# Side-chain changes in a minibinder against a DUF3224 protein

The starting design is a helical minibinder of 91 residues, modelled against the strands and adjoining loops of a bacterial DUF3224 domain-containing protein. All structures and binding outcomes here are computed predictions, and none comes from an assay.

Target sequence: MDGTFQITEWDENAYNDSGDGVKKSHAKIKQQYSGAIIGASELQYLMSYQSATTAVFVGFEVVNGVIDGKSGTITLQHNGKFENGVASSEFSIVTGSGTGELAGVEGNGSFRSGAAGQASYQLTLTA

Starting binder: GEEELKREEREIREGLTFFALMFILMRFGNPTKEEKEFLVEAFIELSEKEIKEVEEEVIELAIEHAKAPKEEKREITKKILKVIKEKYNRR

Structure prediction before any mutation:
């Protein structure tokens, strides 16, 4: 199943800024989902920048909405990168994180940033 | 170091995107809360054509930003935001 999301808020602050060393920051991001997922999410990434134009990041995203006609929340665990002007991530549903009609769901997916403030995502439910 | 700056300059010249510009400004540009909100709004509201125009118009400022000392980056951030704001206001 697939769709898009748009970033609706982005607050990022350094937590390790020692000049020439590896740059670390904490990003708090809010997103709005369309397509197979309809709802909103809040996520927190820990960013590790190799340069002004390259980074890797990890974090958790809580999605609140309707997924394949089932309402509730899930937590996604992200492993992502920023390079060549593109943000992308592979993620999985944290086992046991589903609530409401989403209780017990498992799955994985990915996203890739695109034009006009949107990213494309893919989600595969495995349970 | 100087080798890292040369690589960053080359990457910016070869393919600065608005998305990359947002990462640069959010992490290194020291924007105010209102400026962060504006960047997100511009990213959502500008057309693909307008985004490409911004990307092209700010290349030299983005290179200047990457090369600038930390204490000078804020003024260059304001110049980049001005370009984006002028594009946003013409739509």

Binder helix 2 lays F19, M22, F23 and M26 around target W10, with F23 also reaching target M47, Y49 and F82. Helix 1 meets target S51, A52 and T53, while helix 3 touches target T8 and G117. Binder K36 and K70 form salt bridges with target D11 and D17, respectively. Each round makes its changes on the best design so far, called the baseline, and is compared with it.

## Helix 2 and its flanking helices

Round 1 makes F19L+M22V, and the variant is predicted to bind far less tightly than the starting design. In the baseline both side chains rest on target W10, and F19 also covers target A87 and S113. The variant cannot be placed reliably, so its contacts are unknown. Both replacements are hydrophobic but smaller, which suggests that this patch needs enough bulk to cover the tryptophan.

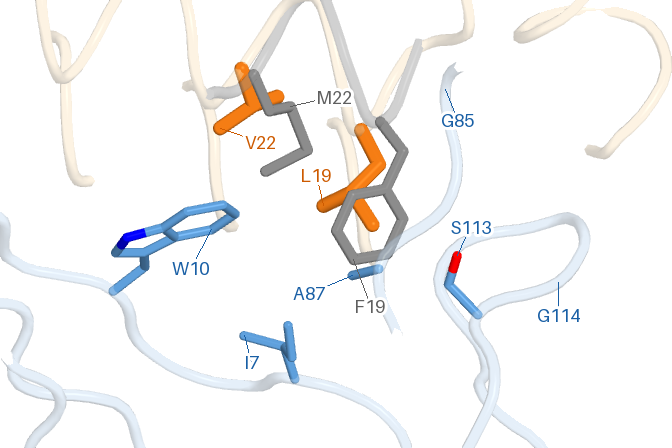
F19L+M22V near target W10, A87 and S113, with old side chains in gray, new ones in orange and target residues in blue. Dashes in these pictures mark polar contacts in a single prediction; only those that persist from model to model count as bonds in the text.

With E11N+V40L in place, the round 2 binder is predicted to underperform the baseline. Binder E11 hydrogen-bonds to target T53 and V40 lies against target T8, but the variant has no dependable pose. Asparagine may be too short, or leucine may fit poorly against the strand.

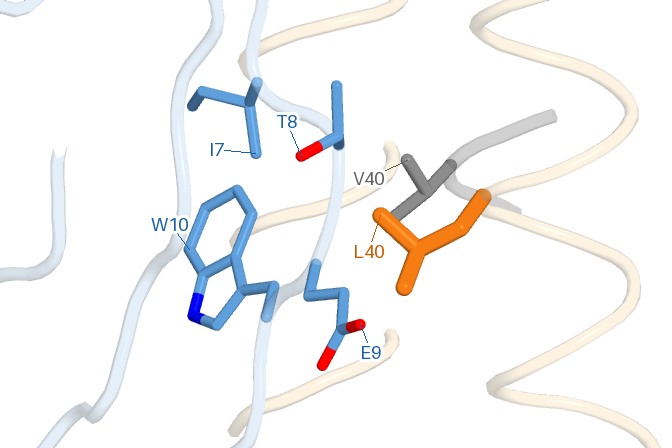
V40L beside the target strand from I7 to W10.

With E4R+R27A in round 3, modelled association improves greatly, and both changes are carried forward. Where E4 only grazes target Q50 and S51, R4 forms a salt bridge with target D20, hydrogen-bonds to the backbone of target D20 and Q50, and leans on target S51. A27 keeps the arginine's contact with target Y49, and its backbone now hydrogen-bonds to target K23. Removing a long positive side chain beside that lysine may let helix 2 settle, though this round cannot divide the credit.

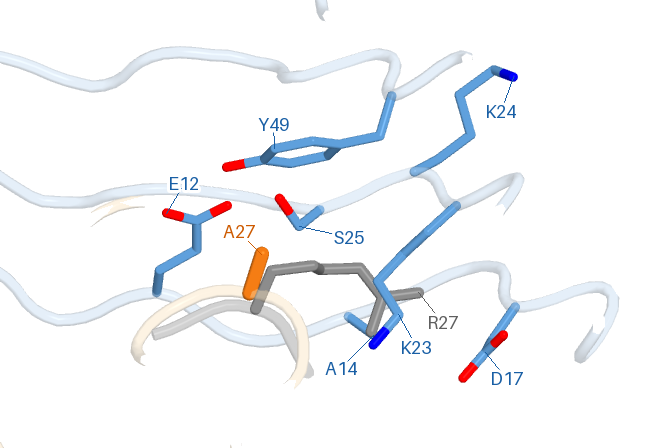
R27A among target E12, K23 and Y49.

In round 4, the complex bearing M26Y+E48R is expected to be looser than the new baseline. Y26 sits on target W10 as the methionine does, and R48 gives up the glutamate's faint touch on target A115. Binder helix 2 gains contacts along target A116 to Q118, but K36 loses its bond to the backbone of target E12 and F43 leaves target G117. The rigid ring may shift the binder at the expense of helix 3.

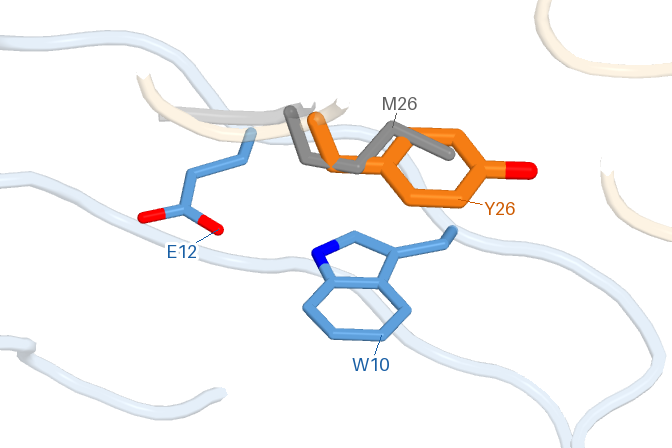
M26Y next to target W10 and E12.

Predicted binding under A27Y+K70H, round 5, is severely impaired. Y27 spreads over target A14, K23, K24, S25 and Y49, yet lacks the alanine's backbone hydrogen bond to target K23. H70 drops the salt bridge to target D17. The added surface does not compensate, perhaps because a large ring props helix 2 away from the target.

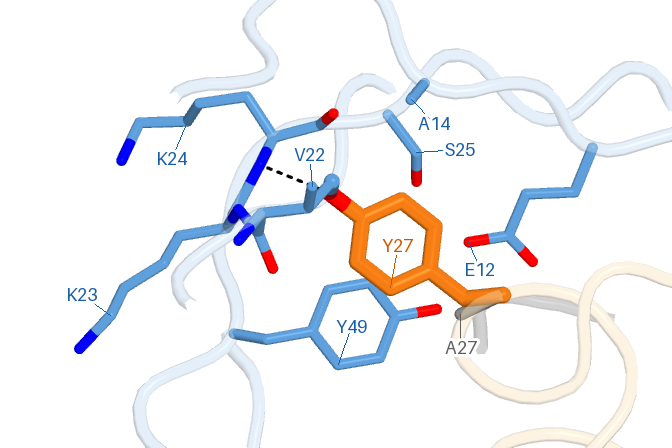
A27Y with target A14, K23, K24, S25 and Y49.

## The target loop around A116 and the aromatic patch

The R7A+E48G variant of round 6 is computed to bind less tightly than the baseline. Neither R7 nor A7 holds the target, and G48 loses only a marginal contact with target A115, so direct contacts explain little. Glycine may destabilize helix 4. Farther off, binder T17 loses its hydrogen bond to the backbone of target G85.

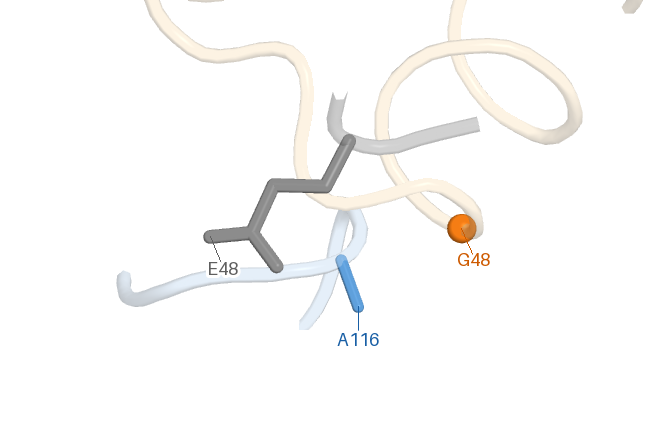
E48G near target A116, with the old binder laid onto the new pose.

With F43V+K70T in place, the round 7 binder is predicted to match the baseline, which stays as it is. V43 keeps the phenylalanine's contact with target G117 and adds target A116, while T70 has no lasting contact. The salt bridge from K70 to target D17 therefore looks dispensable, pointing to Y27 as the likelier problem in round 5.

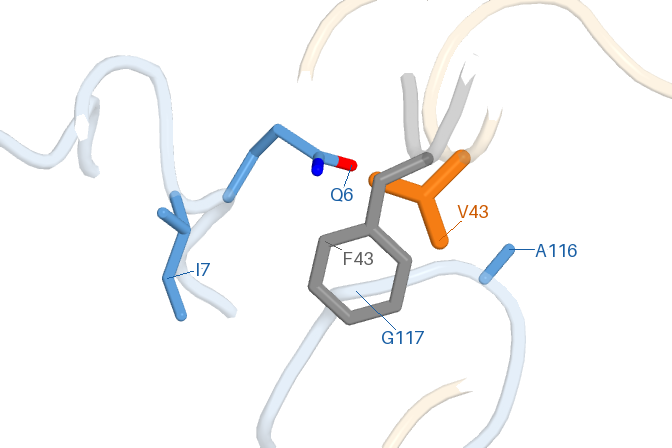
F43V beside target I7, A116 and G117.

With F23M+I51K in round 8, predicted association improves, and the pair joins the baseline. M23 retains target W10, Y49 and F82 while giving up the phenylalanine's contacts with target M47 and A87. K51 rests on target A116 as the isoleucine does and adds a hydrogen bond to its backbone. That bond, an easier fit of a flexible side chain among aromatic rings, or both could account for the gain.

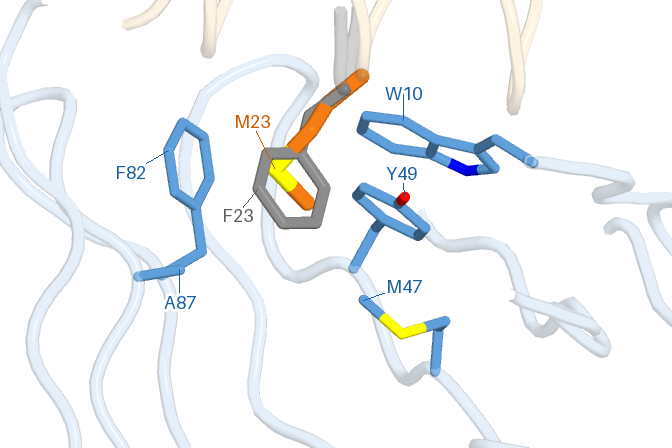
F23M among target W10, M47, Y49, F82 and A87.

In round 9, the complex bearing R4E+M23I is expected to be about as tight as the baseline, and neither change is kept. I23 touches the same target aromatics as M23. E4 exchanges the arginine's bond to the backbone of target D20 for one to target S51. Position 4 seems to accept either charge, hinting that R27A matters more in round 3.

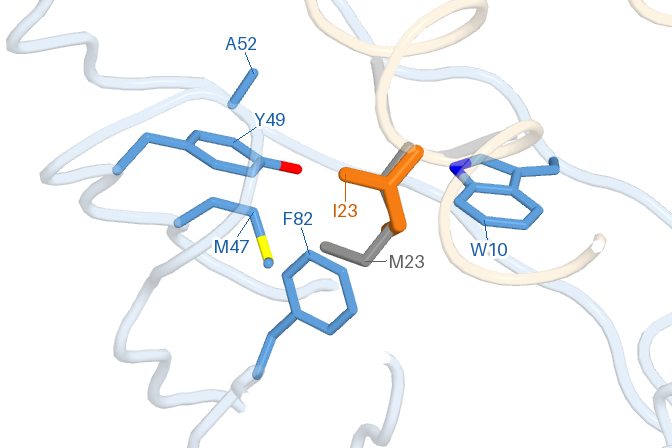
M23I facing target W10, Y49 and F82.

## Around target G85 and the W10 strand

Modelled binding under T17I+F19S, round 10, is strongly impaired. I17 keeps the threonine's contact with target G85 and adds target N84. S19 hydrogen-bonds to the backbone of target G85 but abandons target W10, A87, S113 and G117, and binder A20 comes off target F82. A small polar group is probably a poor exchange for a buried ring, consistent with round 1.

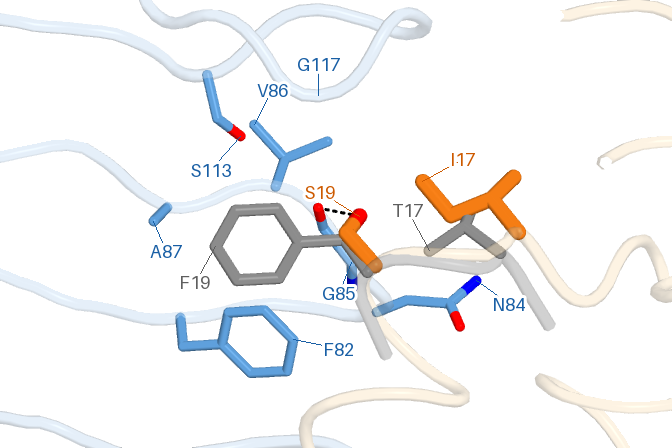
T17I+F19S near target N84, G85, A87 and S113.

The T17N+M22Y variant of round 11 is predicted to bind much less tightly than the baseline. N17 stays on target G85 and bonds to its backbone, and Y22 replaces the methionine against target W10. Binder F19 gains target F82 as A20 loses it. These modest shifts do not explain so large a drop, though tyrosine may be the wrong shape beside the tryptophan.

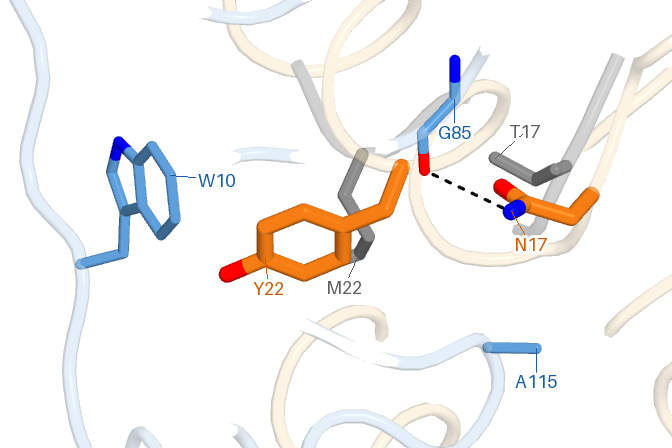
T17N+M22Y with target W10, G85 and A115.

With A27E+V40N in place, the round 12 binder is computed to fall far short of the baseline. E27 keeps the alanine's contacts and adds a salt bridge with target K23, but also presses against the like-charged target E12. N40 trades the valine's contact with target T8 for packing and a backbone hydrogen bond at target W10. Repulsion and the cost of burying polar groups may outweigh the new bonds.

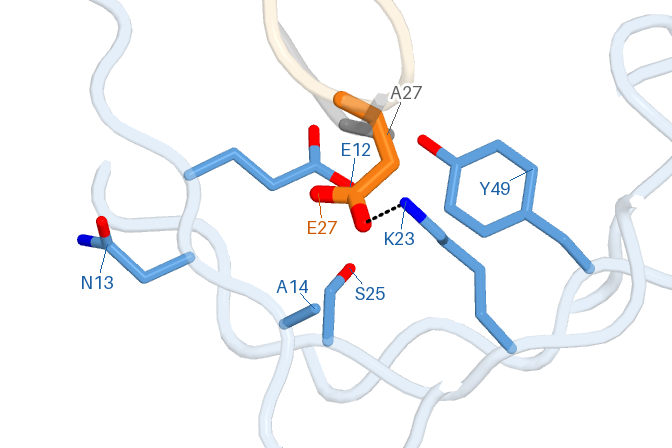
A27E beside target E12, K23 and Y49.

With T17H+V40D in round 13, predicted association deteriorates. H17 remains on target G85 and extends to target A115. D40, like N40, leaves target T8 and bonds to the backbone of target W10, and it sets a carboxylate against target E9. Valine may suit this strand better than larger or polar residues, although each replacement comes with a second change.

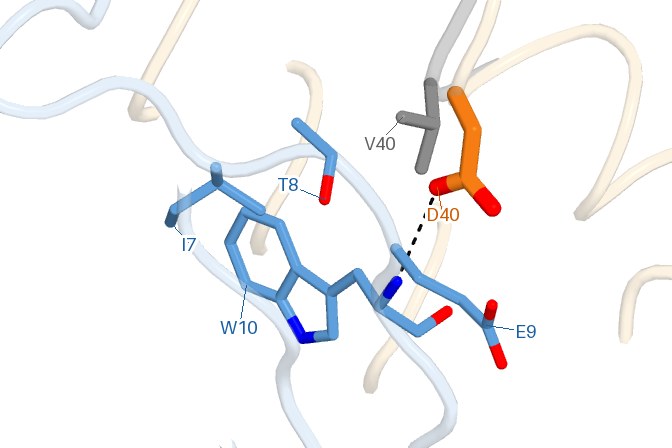
V40D along target T8, E9 and W10.

In round 14, the complex bearing M26Y+I44V is expected to be far looser than the baseline. Y26 keeps the methionine's contact with target W10, bonds to its backbone and reaches target E12. The shorter V44 only brushes target Q6, where I44 packs, and binder K51 loses its bond to target A116. As in round 4, tyrosine at 26 comes with lost contacts elsewhere, possibly because it alters how the binder sits.

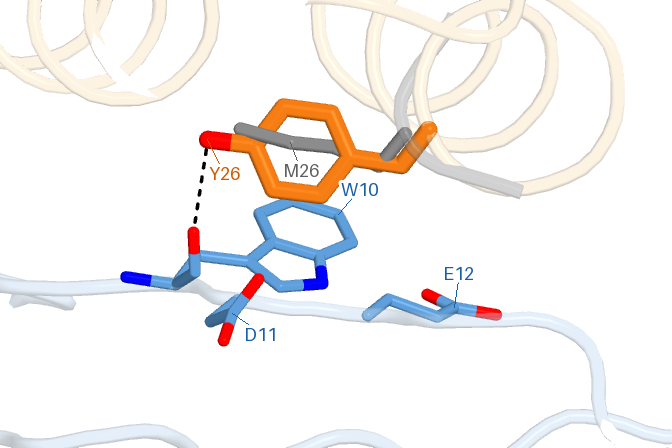
M26Y against target W10, D11 and E12.

## The polar edges at target T53 and D11

Computed binding under E8L+I24S, round 15, is impaired. L8 touches target T53 but cannot make the glutamate's hydrogen bond to the backbone of target A52. S24 hardly reaches that same alanine, on which I24 rests. Both changes reduce contact with this loop, so either may be responsible.

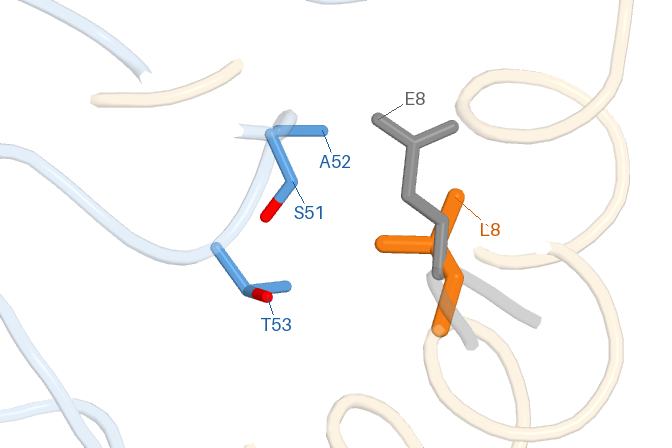
E8L at target S51, A52 and T53.

The M22S+K36H variant of round 16 is predicted to bind far more weakly than the baseline. The changes remove the methionine lying on target W10 and the lysine paired with target D11, and no trustworthy placement emerges. Serine offers little hydrophobic surface, and histidine is shorter than lysine and mostly neutral, so both interactions plausibly suffer.

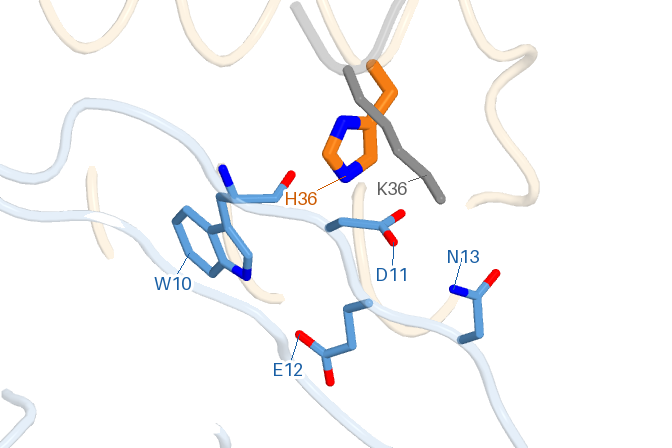
K36H near target D11, E12 and N13.

With E8D+M23V in place, the round 17 binder is predicted to outbind the baseline, and both changes are kept. D8 preserves the glutamate's bond to the backbone of target A52 and adds hydrogen bonds to target S51 and to the side chain and backbone of target T53. Binder E11 loses its own bond to that threonine. V23 holds the same aromatics as M23, and F19 gains target F82. The shorter acid may fit the loop more closely, or the compact valine may help the core settle.

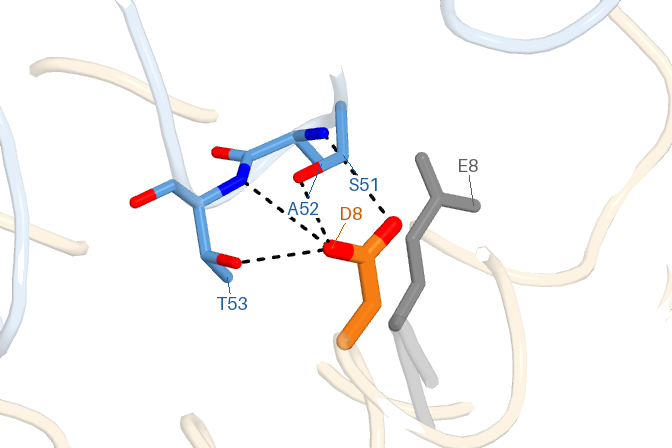
E8D beside target S51, A52 and T53.

With D8A+A66V in round 18, modelled association holds about level, and the baseline is unchanged. A8 loses the aspartate's hydrogen bonds and only skims target T53. V66 packs against target A52, which A66 scarcely reaches, and binder E11 regains its bond to target T53. Either these contacts compensate, or the aspartate's network contributes less than its appearance suggests.

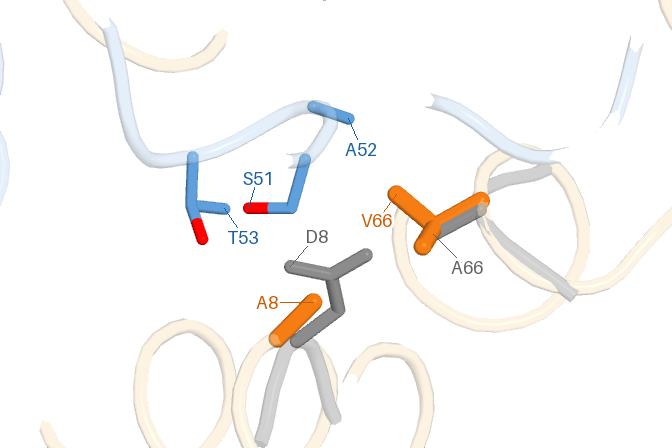
D8A+A66V around target S51, A52 and T53.

## The whole interface

The best design overall is that of round 17. It carries E4R+E8D+F23V+R27A+I51K relative to the start, has a confidently modelled interface, and is predicted to bind far better than the starting design.

Final binder: GEERLKRDEREIREGLTFFALMVILMAFGNPTKEEKEFLVEAFIELSEKEKKEVEEEVIELAIEHAKAPKEEKREITKKILKVIKEKYNRR

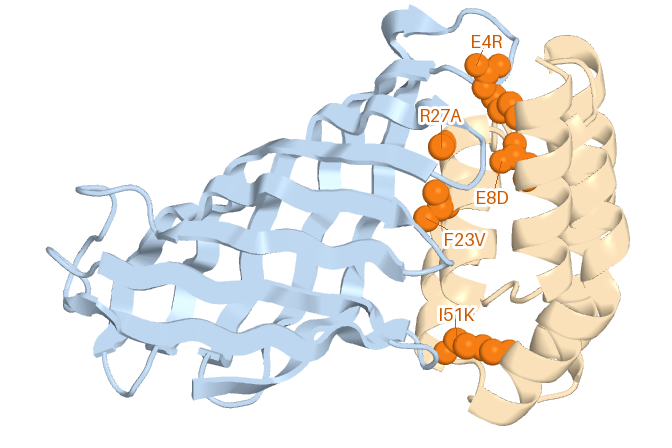
The final complex, with the target in pale blue, the binder in pale orange and side chains that differ from the start as orange spheres.

The predictions favor a hydrophobic helix 2 fitted against target W10, Y49 and F82. Because the changes come in pairs, preferences at single positions are inferences. On the binder, they point to phenylalanine at 19, methionines at 22 and 26, and a nonaromatic hydrophobic residue at 23, where methionine, isoleucine and valine all serve. At 27 they favor a small alanine, whose backbone can meet target K23.

Around that core, the favored designs keep T17 by target G85, I24 near target A52, K36 opposite target D11, and V40 and I44 along the strand from target Q6 to E9. Binder D8 and K51 offer hydrogen bonds to target loops, although alanine at 8 is tolerated alongside V66. Binder positions 4, 43 and 70 appear more permissive.

The predictions disfavor shrinking binder F19 or M22, placing tyrosine at 22, 26 or 27, and bringing acidic side chains against target E9 or E12. They also argue for leaving E48 in place, despite its slight contact. Across these rounds, an extra hydrogen bond or salt bridge does not appear to make up for a poorer fit in the core.